Interviewer: Let's begin with the two sequences. The target is a calponin-homology (CH) domain-containing protein from Anopheles: MFEKLINMAPRKKSIELTSEEVIEVYQWVKSFKLSREIRNISRDMTDGVLVAEILKQLYPKLVDLHNYTRCMATRNKLDNWRTLNRKVLHRLDIFLDENMIANLASGTNMILEVLLFELMAKYSVEHLKHYQSVERLDCGNGKERPSNCEPGVQNP
The binder is an 89-residue minibinder, and its starting design is: EILMLIRISLRAFERWLLRYGGDDPESRELLDEIREMLQELAREIERMRRGESREREDRESRRFARRLLKKYVVILDAVERIEERARRR

This is the structural model for those sequences.
Amino acid sequence: MFEKLINMAPRKKSIELTSEEVIEVYQWVKSFKLSREIRNISRDMTDGVLVAEILKQLYPKLVDLHNYTRCMATRNKLDNWRTLNRKVLHRLDIFLDENMIANLASGTNMILEVLLFELMAKYSVEHLKHYQSVERLDCGNGKERPSNCEPGVQNP
Amino acid sequence: EILMLIRISLRAFERWLLRYGGDDPESRELLDEIREMLQELAREIERMRRGESREREDRESRRFARRLLKKYVVILDAVERIEERARRR
């Protein structure tokens, strides 16, 4: 499962996003209906509020937008990210340390773009699994892979 | 569309393997296969952008998508196996 292993210390340093990946992240972010226009992710999303709005649309049961107040002061941005980390991202198996939170609040090291890419990827994997489940149930699956078909997700 | 979801997932697997994968032959072969699939996807997406949605091209696109989805399932299983191995360490 793509999503399960964020807690492990990485063996290698994070790789940078390619220009194509950054463009894809911008397109994805702009597909959401957000309270503010996005021109530069690293500048415009540092208070965490717009990320919380995206997460509310993806996982509405996990997010209470009243916890996140638009702000300009760095201390308040850090508080938003700490709250988002504790209340939402941990539920998604994403764990930010204080150095990551500082970089998010300042918009440094492309960390906002990387976080958003990871969220986009998580969404994509989840949707492909759902898409596969629907197709497998429809096909009746004549393959000899008996334990893969757990019925519980398909609702007629 | 499903091809875009496959592309995004494959890029995420590539990033994961580069960060957490070992230098063993399995991880290297998986990376090569992912990159090859991404090249195939890039060519098909470009073809779809340039071409009209004709009935023949729709059948070809659906056949391509099914073939790629089968390969994607194999890639997903391999990534999960490598992920499990890394977790034990």
């Amino acid at each position: 499962m793509f999503e399960k292993l964020i807690n492990m210390a990485p063996r290698k340093k994070s790789i940078e996003l390619t220009s194509e990946e950054v463009i894809e992240v911008y397109q994805w972010v702009k597909s959401f209906k957000l309270s503010r226009e996005i021109r530069n992710i690293s500048r415009d999303m540092t208070d965490g509020v717009l990320v919380a709005e995206i997460l509310k649309q993806l996982y509405p049961k996990l997010v209470d937008l009243h916890n996140y107040t638009r702000c300009m002061a760095t201390r308040n941005k850090l508080d938003n990210w700490r709250t988002l980390n504790r209340k939402v991202l941990h539920r998604l198996d994403i764990f930010l340390d204080e150095n990551m939170i500082a970089n998010l609040a300042s918009g440094t090291n492309m960390i906002l773009e990387v976080l958003l890419f990871e969220l986009m990827a998580k969404y994509s994997v989840e949707h492909l699994k759902h898409y596969q489940s629907v197709e497998r149930l429809d096909c009746g699956n004549g393959k000899e892979r008996p334990s893969n078909c757990e019925p519980g997700v398909q609702n007629p | 569309e499903i091809l875009m979801l496959i592309r995004i997932s494959l890029r995420a697997f590539e990033r994961w393997l580069l960060r957490y994968g070992g230098d063993d032959p399995e991880s290297r072969e998986l990376l090569d296969e992912i990159r090859e699939m991404l090249q195939e996807l890039a060519r098909e997406i470009e073809r779809m952008r340039r071409g009209e949605s004709r009935e023949r091209e729709d059948r070809e696109s659906r056949r391509f998508a099914r073939r790629l989805l089968k390969k994607y399932v194999v890639i997903l299983d391999a990534v999960e196996r490598i992920e499990e191995r890394a977790r034990r360490r």
Where do they meet?

Designer: Two binder helices do the work. On helix 1, Ile2, Leu5, Ile6 and Ile8 lie against an oily patch on the target around Met120, Ala121, Ser124, Leu128 and Tyr131. Further along, Arg7 and Arg11 pair with the target's acidic Glu20, Glu21 and Glu24, while Arg15 reaches Ile15, Leu17 and Phe117. Helix 3 adds Tyr72 on Leu128, and Glu80 and Glu83 near the target's first residues. The structures here are modelled and so is every binding outcome; nothing has been measured.

Interviewer: The first round is Glu83→Asp, on helix 3. What's the binding verdict?

Designer: Glu83 rests on the target's Lys4. The verdict is indifferent: no real change in predicted binding, so the starting design remains the running best. Asp83 only just reaches Lys4, and Arg7 loses its salt bridge with Glu20. Asp keeps the negative charge but is shorter, which probably explains the looser contact.

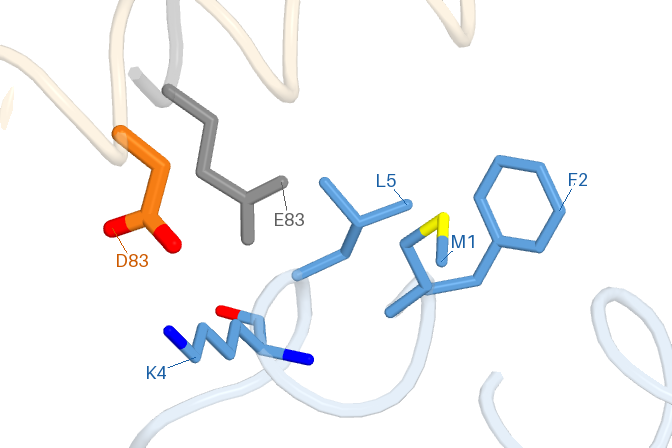
Glu83→Asp near the target's Met1, Phe2, Lys4 and Leu5, with the old side chain in gray, the new one in orange and the target's residues in blue. The close-ups each come from a single predicted structure, whose polar contacts are dashed; the text goes by what most predictions agree on, which may be fewer bonds.

Interviewer: Next, Arg19→Ser on helix 1. Is it an upgrade?

Designer: Arg19 sits loosely beside the target's Lys12, Lys13, Ser14 and Ile15. Yes, a predicted upgrade, and it becomes the running best. Ser19 stays loosely near Lys13 and Ile15, and the whole binder shifts in the model. Removing a positive charge from beside two lysines may ease repulsion.

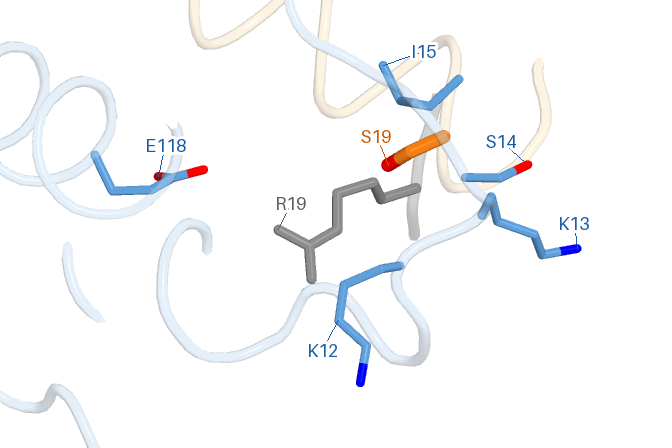
Arg19→Ser beside the target's Lys12, Lys13, Ser14 and Ile15.

Interviewer: Now Ile2→Lys, near the start of helix 1. Does it strengthen or weaken the complex?

Designer: Ile2 lies against Leu128 and Tyr131. The mutation is predicted to weaken the complex, so it is dropped. The model finds no dependable placement for Lys2. A likely reason is that a charged side chain suits this oily spot poorly.

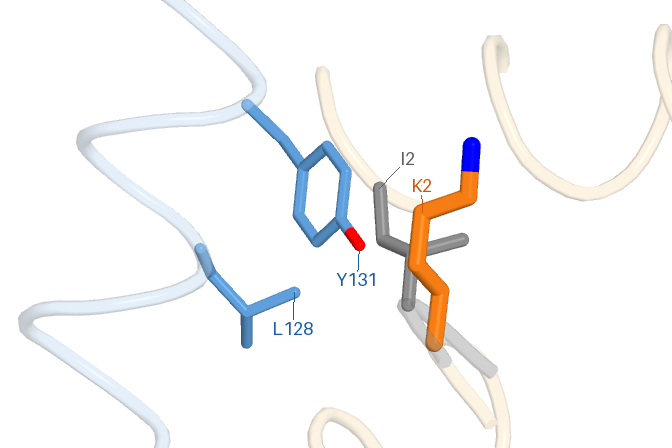
Ile2→Lys at the target's Leu128 and Tyr131.

Interviewer: Three at once: Leu5→His + Phe13→Gly + Val79→Tyr. Does that leave the binder better or worse than the running best?

Designer: The binder's Leu5 covers Ser124, His127, Leu128 and Tyr131. Phe13 has no steady contact, and Val79 is only loosely near the target's own Leu5. The prediction is worse, and the running best stands. None of the new side chains is placed reliably. Swapping Leu for the more polar His may cost oily contact, but the round can't separate the three.

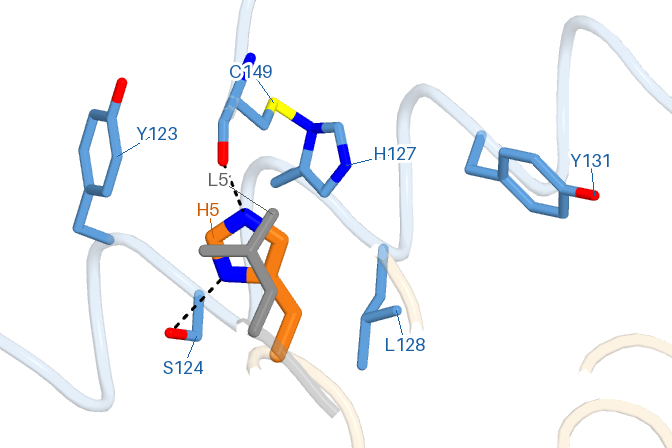
Leu5→His among the target's Ser124, His127, Leu128 and Tyr131.

Interviewer: What's the verdict on Leu76→Tyr, on helix 3?

Designer: Leu76 has no steady partner on the target. The verdict is favorable: stronger predicted binding, and a new running best. Tyr76 now lies on Gln132, the binder shifts, Val73 also meets Gln132, and Arg87 meets Lys4. Arg11 gives up its salt bridge with Glu21. The larger Tyr probably helps by reaching a surface Leu left untouched.

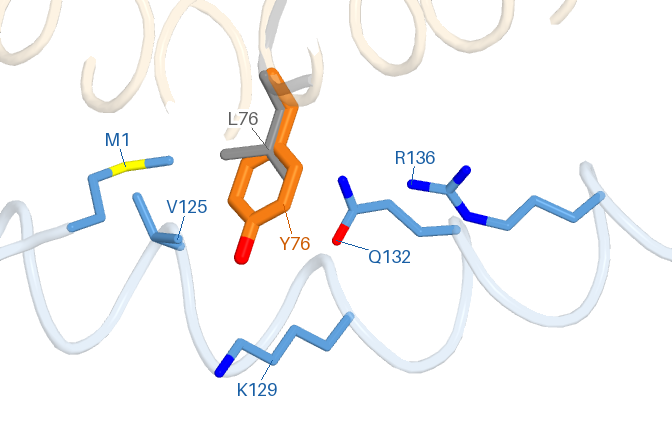
Leu76→Tyr near the target's Val125, Lys129, Gln132 and Arg136, with the old binder laid onto the new pose.

Interviewer: Then Glu80→Lys, also on helix 3. An upgrade?

Designer: Glu80 rests on Met1. No, more of a sidegrade: predicted binding is about equal, and the mutation isn't carried forward. Lys80 still rests on Met1, and Leu69 picks up Glu135. Met1 is uncharged, which may be why reversing the charge matters little.

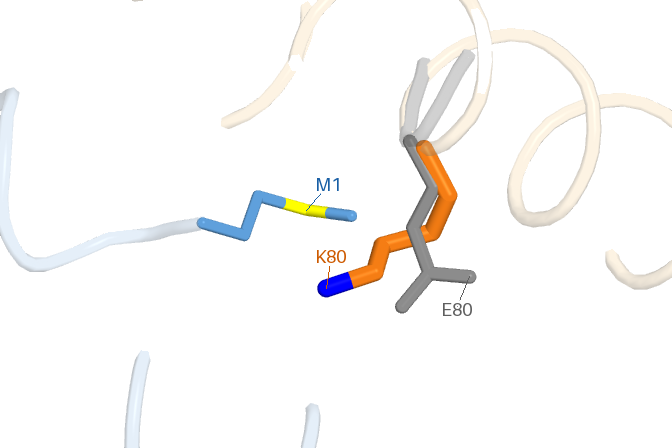
Glu80→Lys at the target's Met1.

Interviewer: Phe13→Trp + Arg63→Asp + Glu83→Trp. Stronger or weaker?

Designer: Phe13 now packs against Phe2 and Val125, Arg63 touches nothing steadily, and Glu83 hydrogen-bonds to the backbone of Met1. The trio is predicted to weaken the complex badly, so it is dropped. The model can't settle any of the three new residues. Trp83 cannot keep Glu's negative charge, but the blame can't be divided.

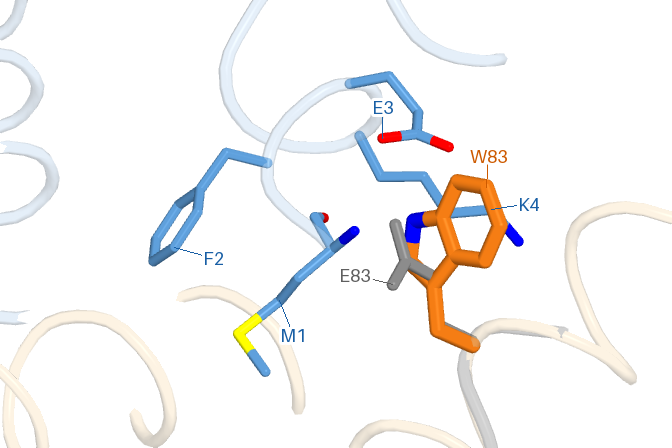
Glu83→Trp by the target's Met1, Phe2, Glu3 and Lys4, with the variant laid onto the earlier design's pose.

Interviewer: A small one: Ala12→Ser on helix 1. Better or worse than the running best?

Designer: Ala12 sits close to Ala121 without much contact. The prediction is far worse, and the running best is unchanged. Ser12 has no reliable placement. Ser is more polar than Ala, but the contacts don't explain so large a drop.

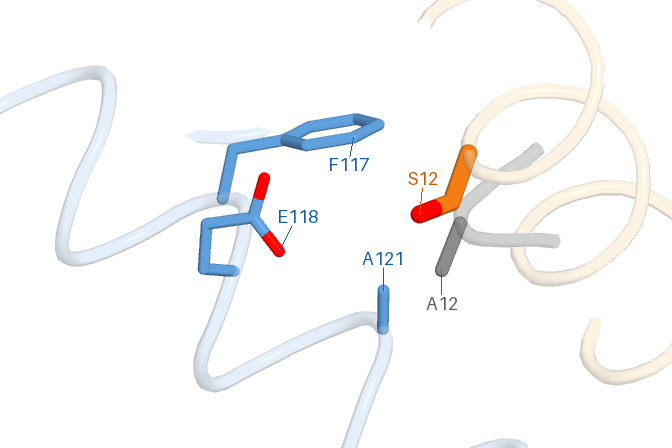
Ala12→Ser near the target's Phe117, Glu118 and Ala121.

Interviewer: What's the verdict on Leu69→Ile + Asp77→Val + Glu83→Tyr, all on helix 3?

Designer: Leu69 packs against Tyr131, Asp77 forms a salt bridge with Arg136, and Glu83 bonds to Met1's backbone. Unfavorable: much weaker predicted binding, so nothing is kept. No new side chain is placed with confidence. Val77 has no charge to offer Arg136, a plausible part of the loss, though not an isolated one.

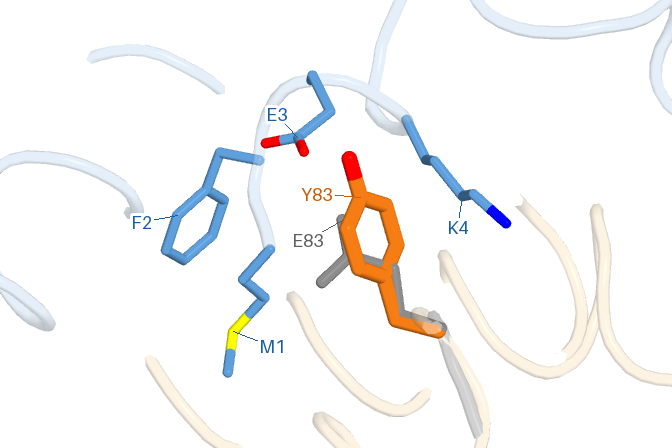
Glu83→Tyr by the target's Met1, Phe2, Glu3 and Lys4, with the variant laid onto the earlier design's pose.

Interviewer: Is Arg66→Leu + Leu69→Ile + Arg87→Met an upgrade?

Designer: Arg66 has no steady contact, Leu69 lies on Tyr131, and Arg87 lies along Lys4. No, a large predicted downgrade, and the running best stays. The model gives no trustworthy position for any of the three, so the contacts don't say which one hurts.

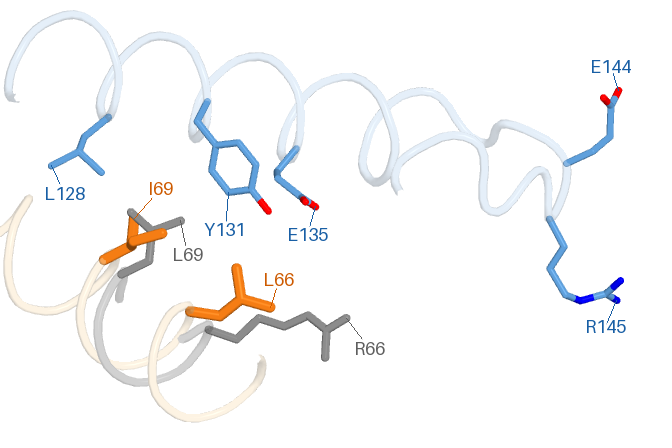
Arg66→Leu and Leu69→Ile near the target's Leu128, Tyr131 and Glu135.

Interviewer: Arg15→Asn + Tyr20→Trp + Leu69→Ala. Stronger or weaker?

Designer: Arg15 hydrogen-bonds to the backbone of Ile15 and packs on Ile15 and Phe117, though it also sits near the target's Arg11. Tyr20 covers Met8 and Arg11, and Leu69 covers Tyr131. The set is predicted to weaken the complex severely and is dropped. None of the replacements is placed reliably. Asn and Ala are both smaller than what they replace, so lost coverage is a reasonable guess.

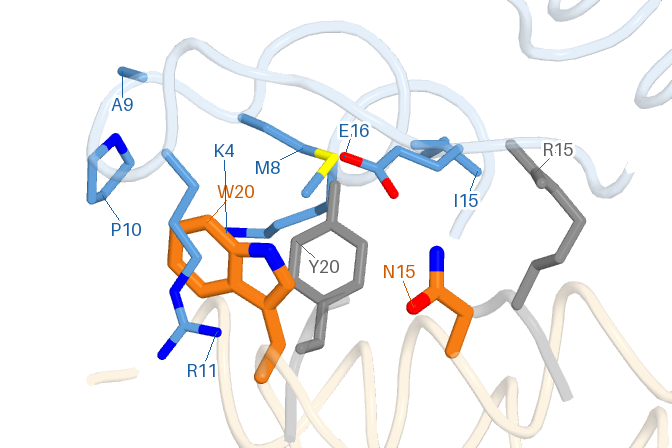
Arg15→Asn and Tyr20→Trp near the target's Met8, Arg11 and Ile15.

Interviewer: Val73→Phe + Val79→Phe + Glu83→Lys, on helix 3. Better or worse than the running best?

Designer: Val73 touches Gln132, Val79 has no steady contact, and Glu83 bonds to Met1's backbone. Better, by prediction, and all three carry forward. Phe73 spreads over Leu128, Lys129 and Gln132, Lys83 forms a salt bridge with Glu3, and Tyr76 gains a hydrogen bond to Lys129 as the binder shifts. Phe79 still touches nothing steadily. Phe73's larger surface probably contributes, but no single mutation can claim the gain.

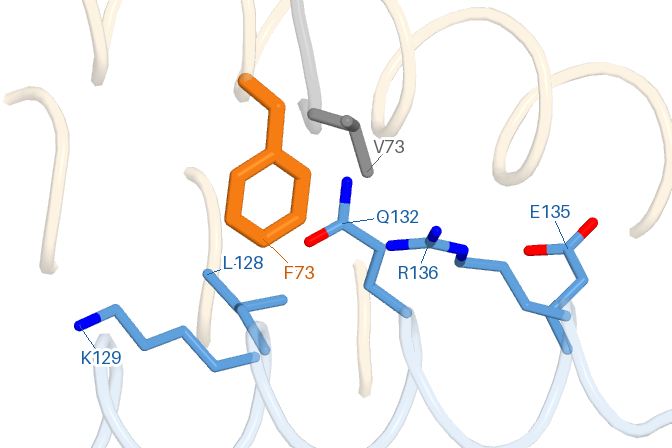
Val73→Phe over the target's Leu128, Lys129 and Gln132.

Interviewer: What's the verdict on Arg7→Lys + Ile8→Leu + Phe73→Met?

Designer: Arg7 pairs with Glu24, Ile8 packs on Phe117, Met120 and Ala121, and Phe73 has the contacts just described. Unfavorable: far weaker predicted binding, so the running best holds. Lys7 pairs with both Glu20 and Glu24, but Leu8 keeps only Met120 and Met73 only Gln132. The shrunken oily contact is the likelier problem, since the charge at position 7 survives.

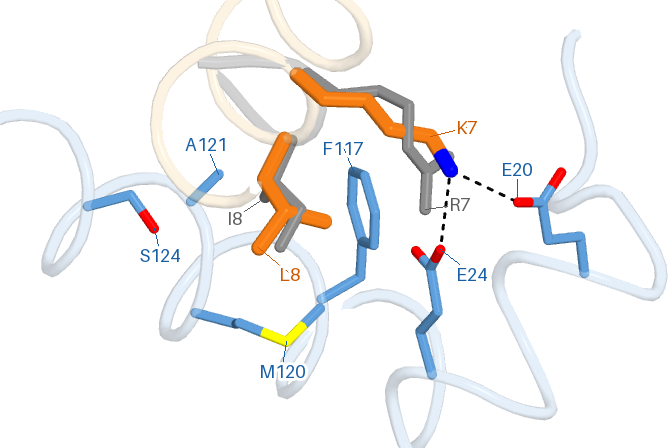
Arg7→Lys and Ile8→Leu near the target's Glu20, Glu24, Phe117, Met120 and Ala121.

Interviewer: Arg11→Glu + Leu17→Met + Phe73→Leu. An upgrade?

Designer: Arg11 forms a salt bridge with Glu21, bonds to Glu16's backbone and packs on Phe117. Leu17 has no steady contact, and Phe73 is as before. No, a predicted downgrade, and nothing is kept. Glu11 now faces Glu21 and Glu24, Met17 stays idle, and Leu73 keeps only Gln132. Like charges at position 11 probably hurt, although the round doesn't isolate them.

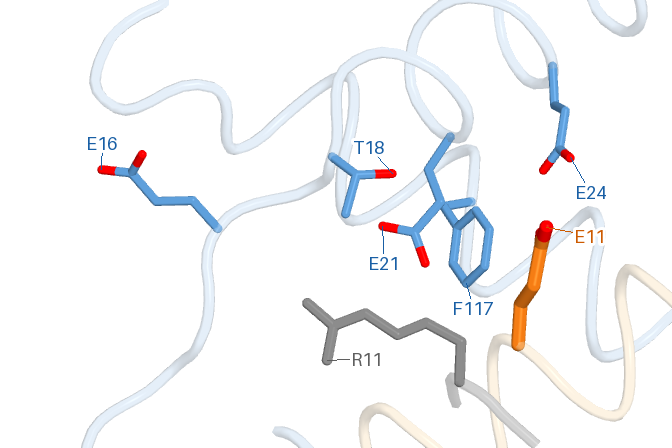
Arg11→Glu facing the target's Glu16, Glu21, Glu24 and Phe117.

Interviewer: Ile6→Met + Arg7→Lys + Ala12→Ser. Does this strengthen or weaken the complex?

Designer: Ile6 lies on Leu128, Arg7 pairs with Glu24, and Ala12 is loosely near Phe117, Glu118 and Ala121. It is predicted to strengthen the complex, and the trio joins the running best. Met6 and Lys7 keep their partners, Ser12 hydrogen-bonds to Glu118, and Arg15 gains a salt bridge with Glu21. The added polar contacts may help. Why Ser12 is tolerated here, after failing alone in an earlier background, the contacts don't settle.

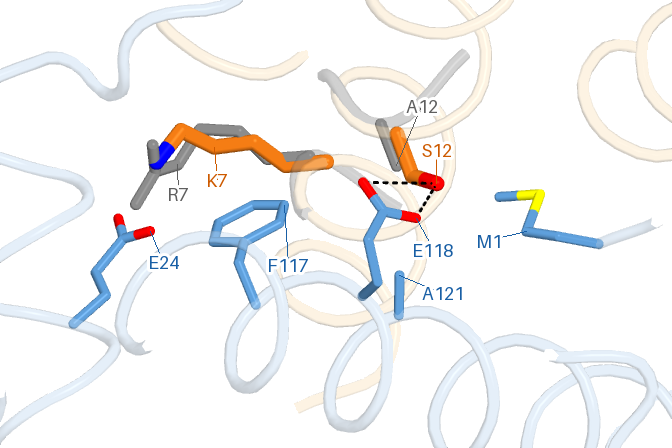
Ala12→Ser and Arg7→Lys near the target's Glu24, Phe117, Glu118 and Ala121.

Interviewer: So which design is the overall best?

Designer: This one, predicted to bind far better than the start: EILMLMKISLRSFERWLLSYGGDDPESRELLDEIREMLQELAREIERMRRGESREREDRESRRFARRLLKKYFVIYDAFERIKERARRR

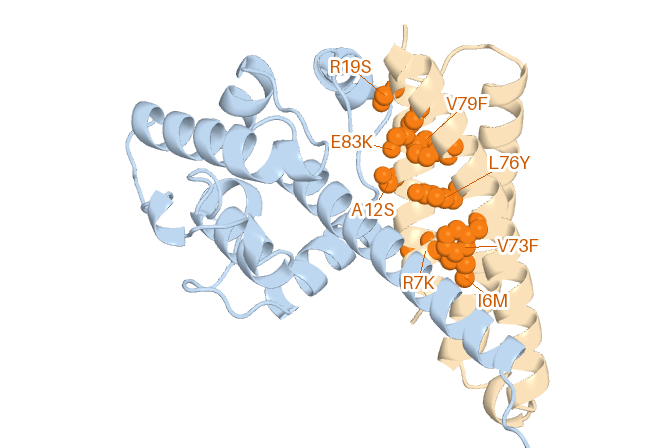
The whole final complex, with the target in pale blue, the binder in pale orange and the side chains that differ from the start as orange spheres.

Interviewer: What does this target want from a binder?

Designer: The predictions favor an oily face on helix 1. Position 2 should stay oily, since Lys alone loses there. Leu5 and Ile8 look worth keeping, though their replacements were only tried in groups. Position 6 accepts Ile or Met against Leu128.

Beside the target's acidic Glu21 and Glu24, they favor positive charge: Arg or Lys at 7, Arg at 11 and 15. Avoid a negative charge at 11, and avoid needless positive charge at 19, near Lys12 and Lys13.

On helix 3, they favor aromatic side chains: Tyr at 76, which wins alone, and Phe at 73, where Val, Met and Leu all make fewer contacts. Leu69 is best left on Tyr131, because every group that changes it loses, though none isolates it. Position 80 tolerates either charge. Position 83 accepts Asp, and Lys within a winning group, while Trp and Tyr appear only in losing ones. Treat position 12 cautiously: Ser's predicted effect depends on its surroundings.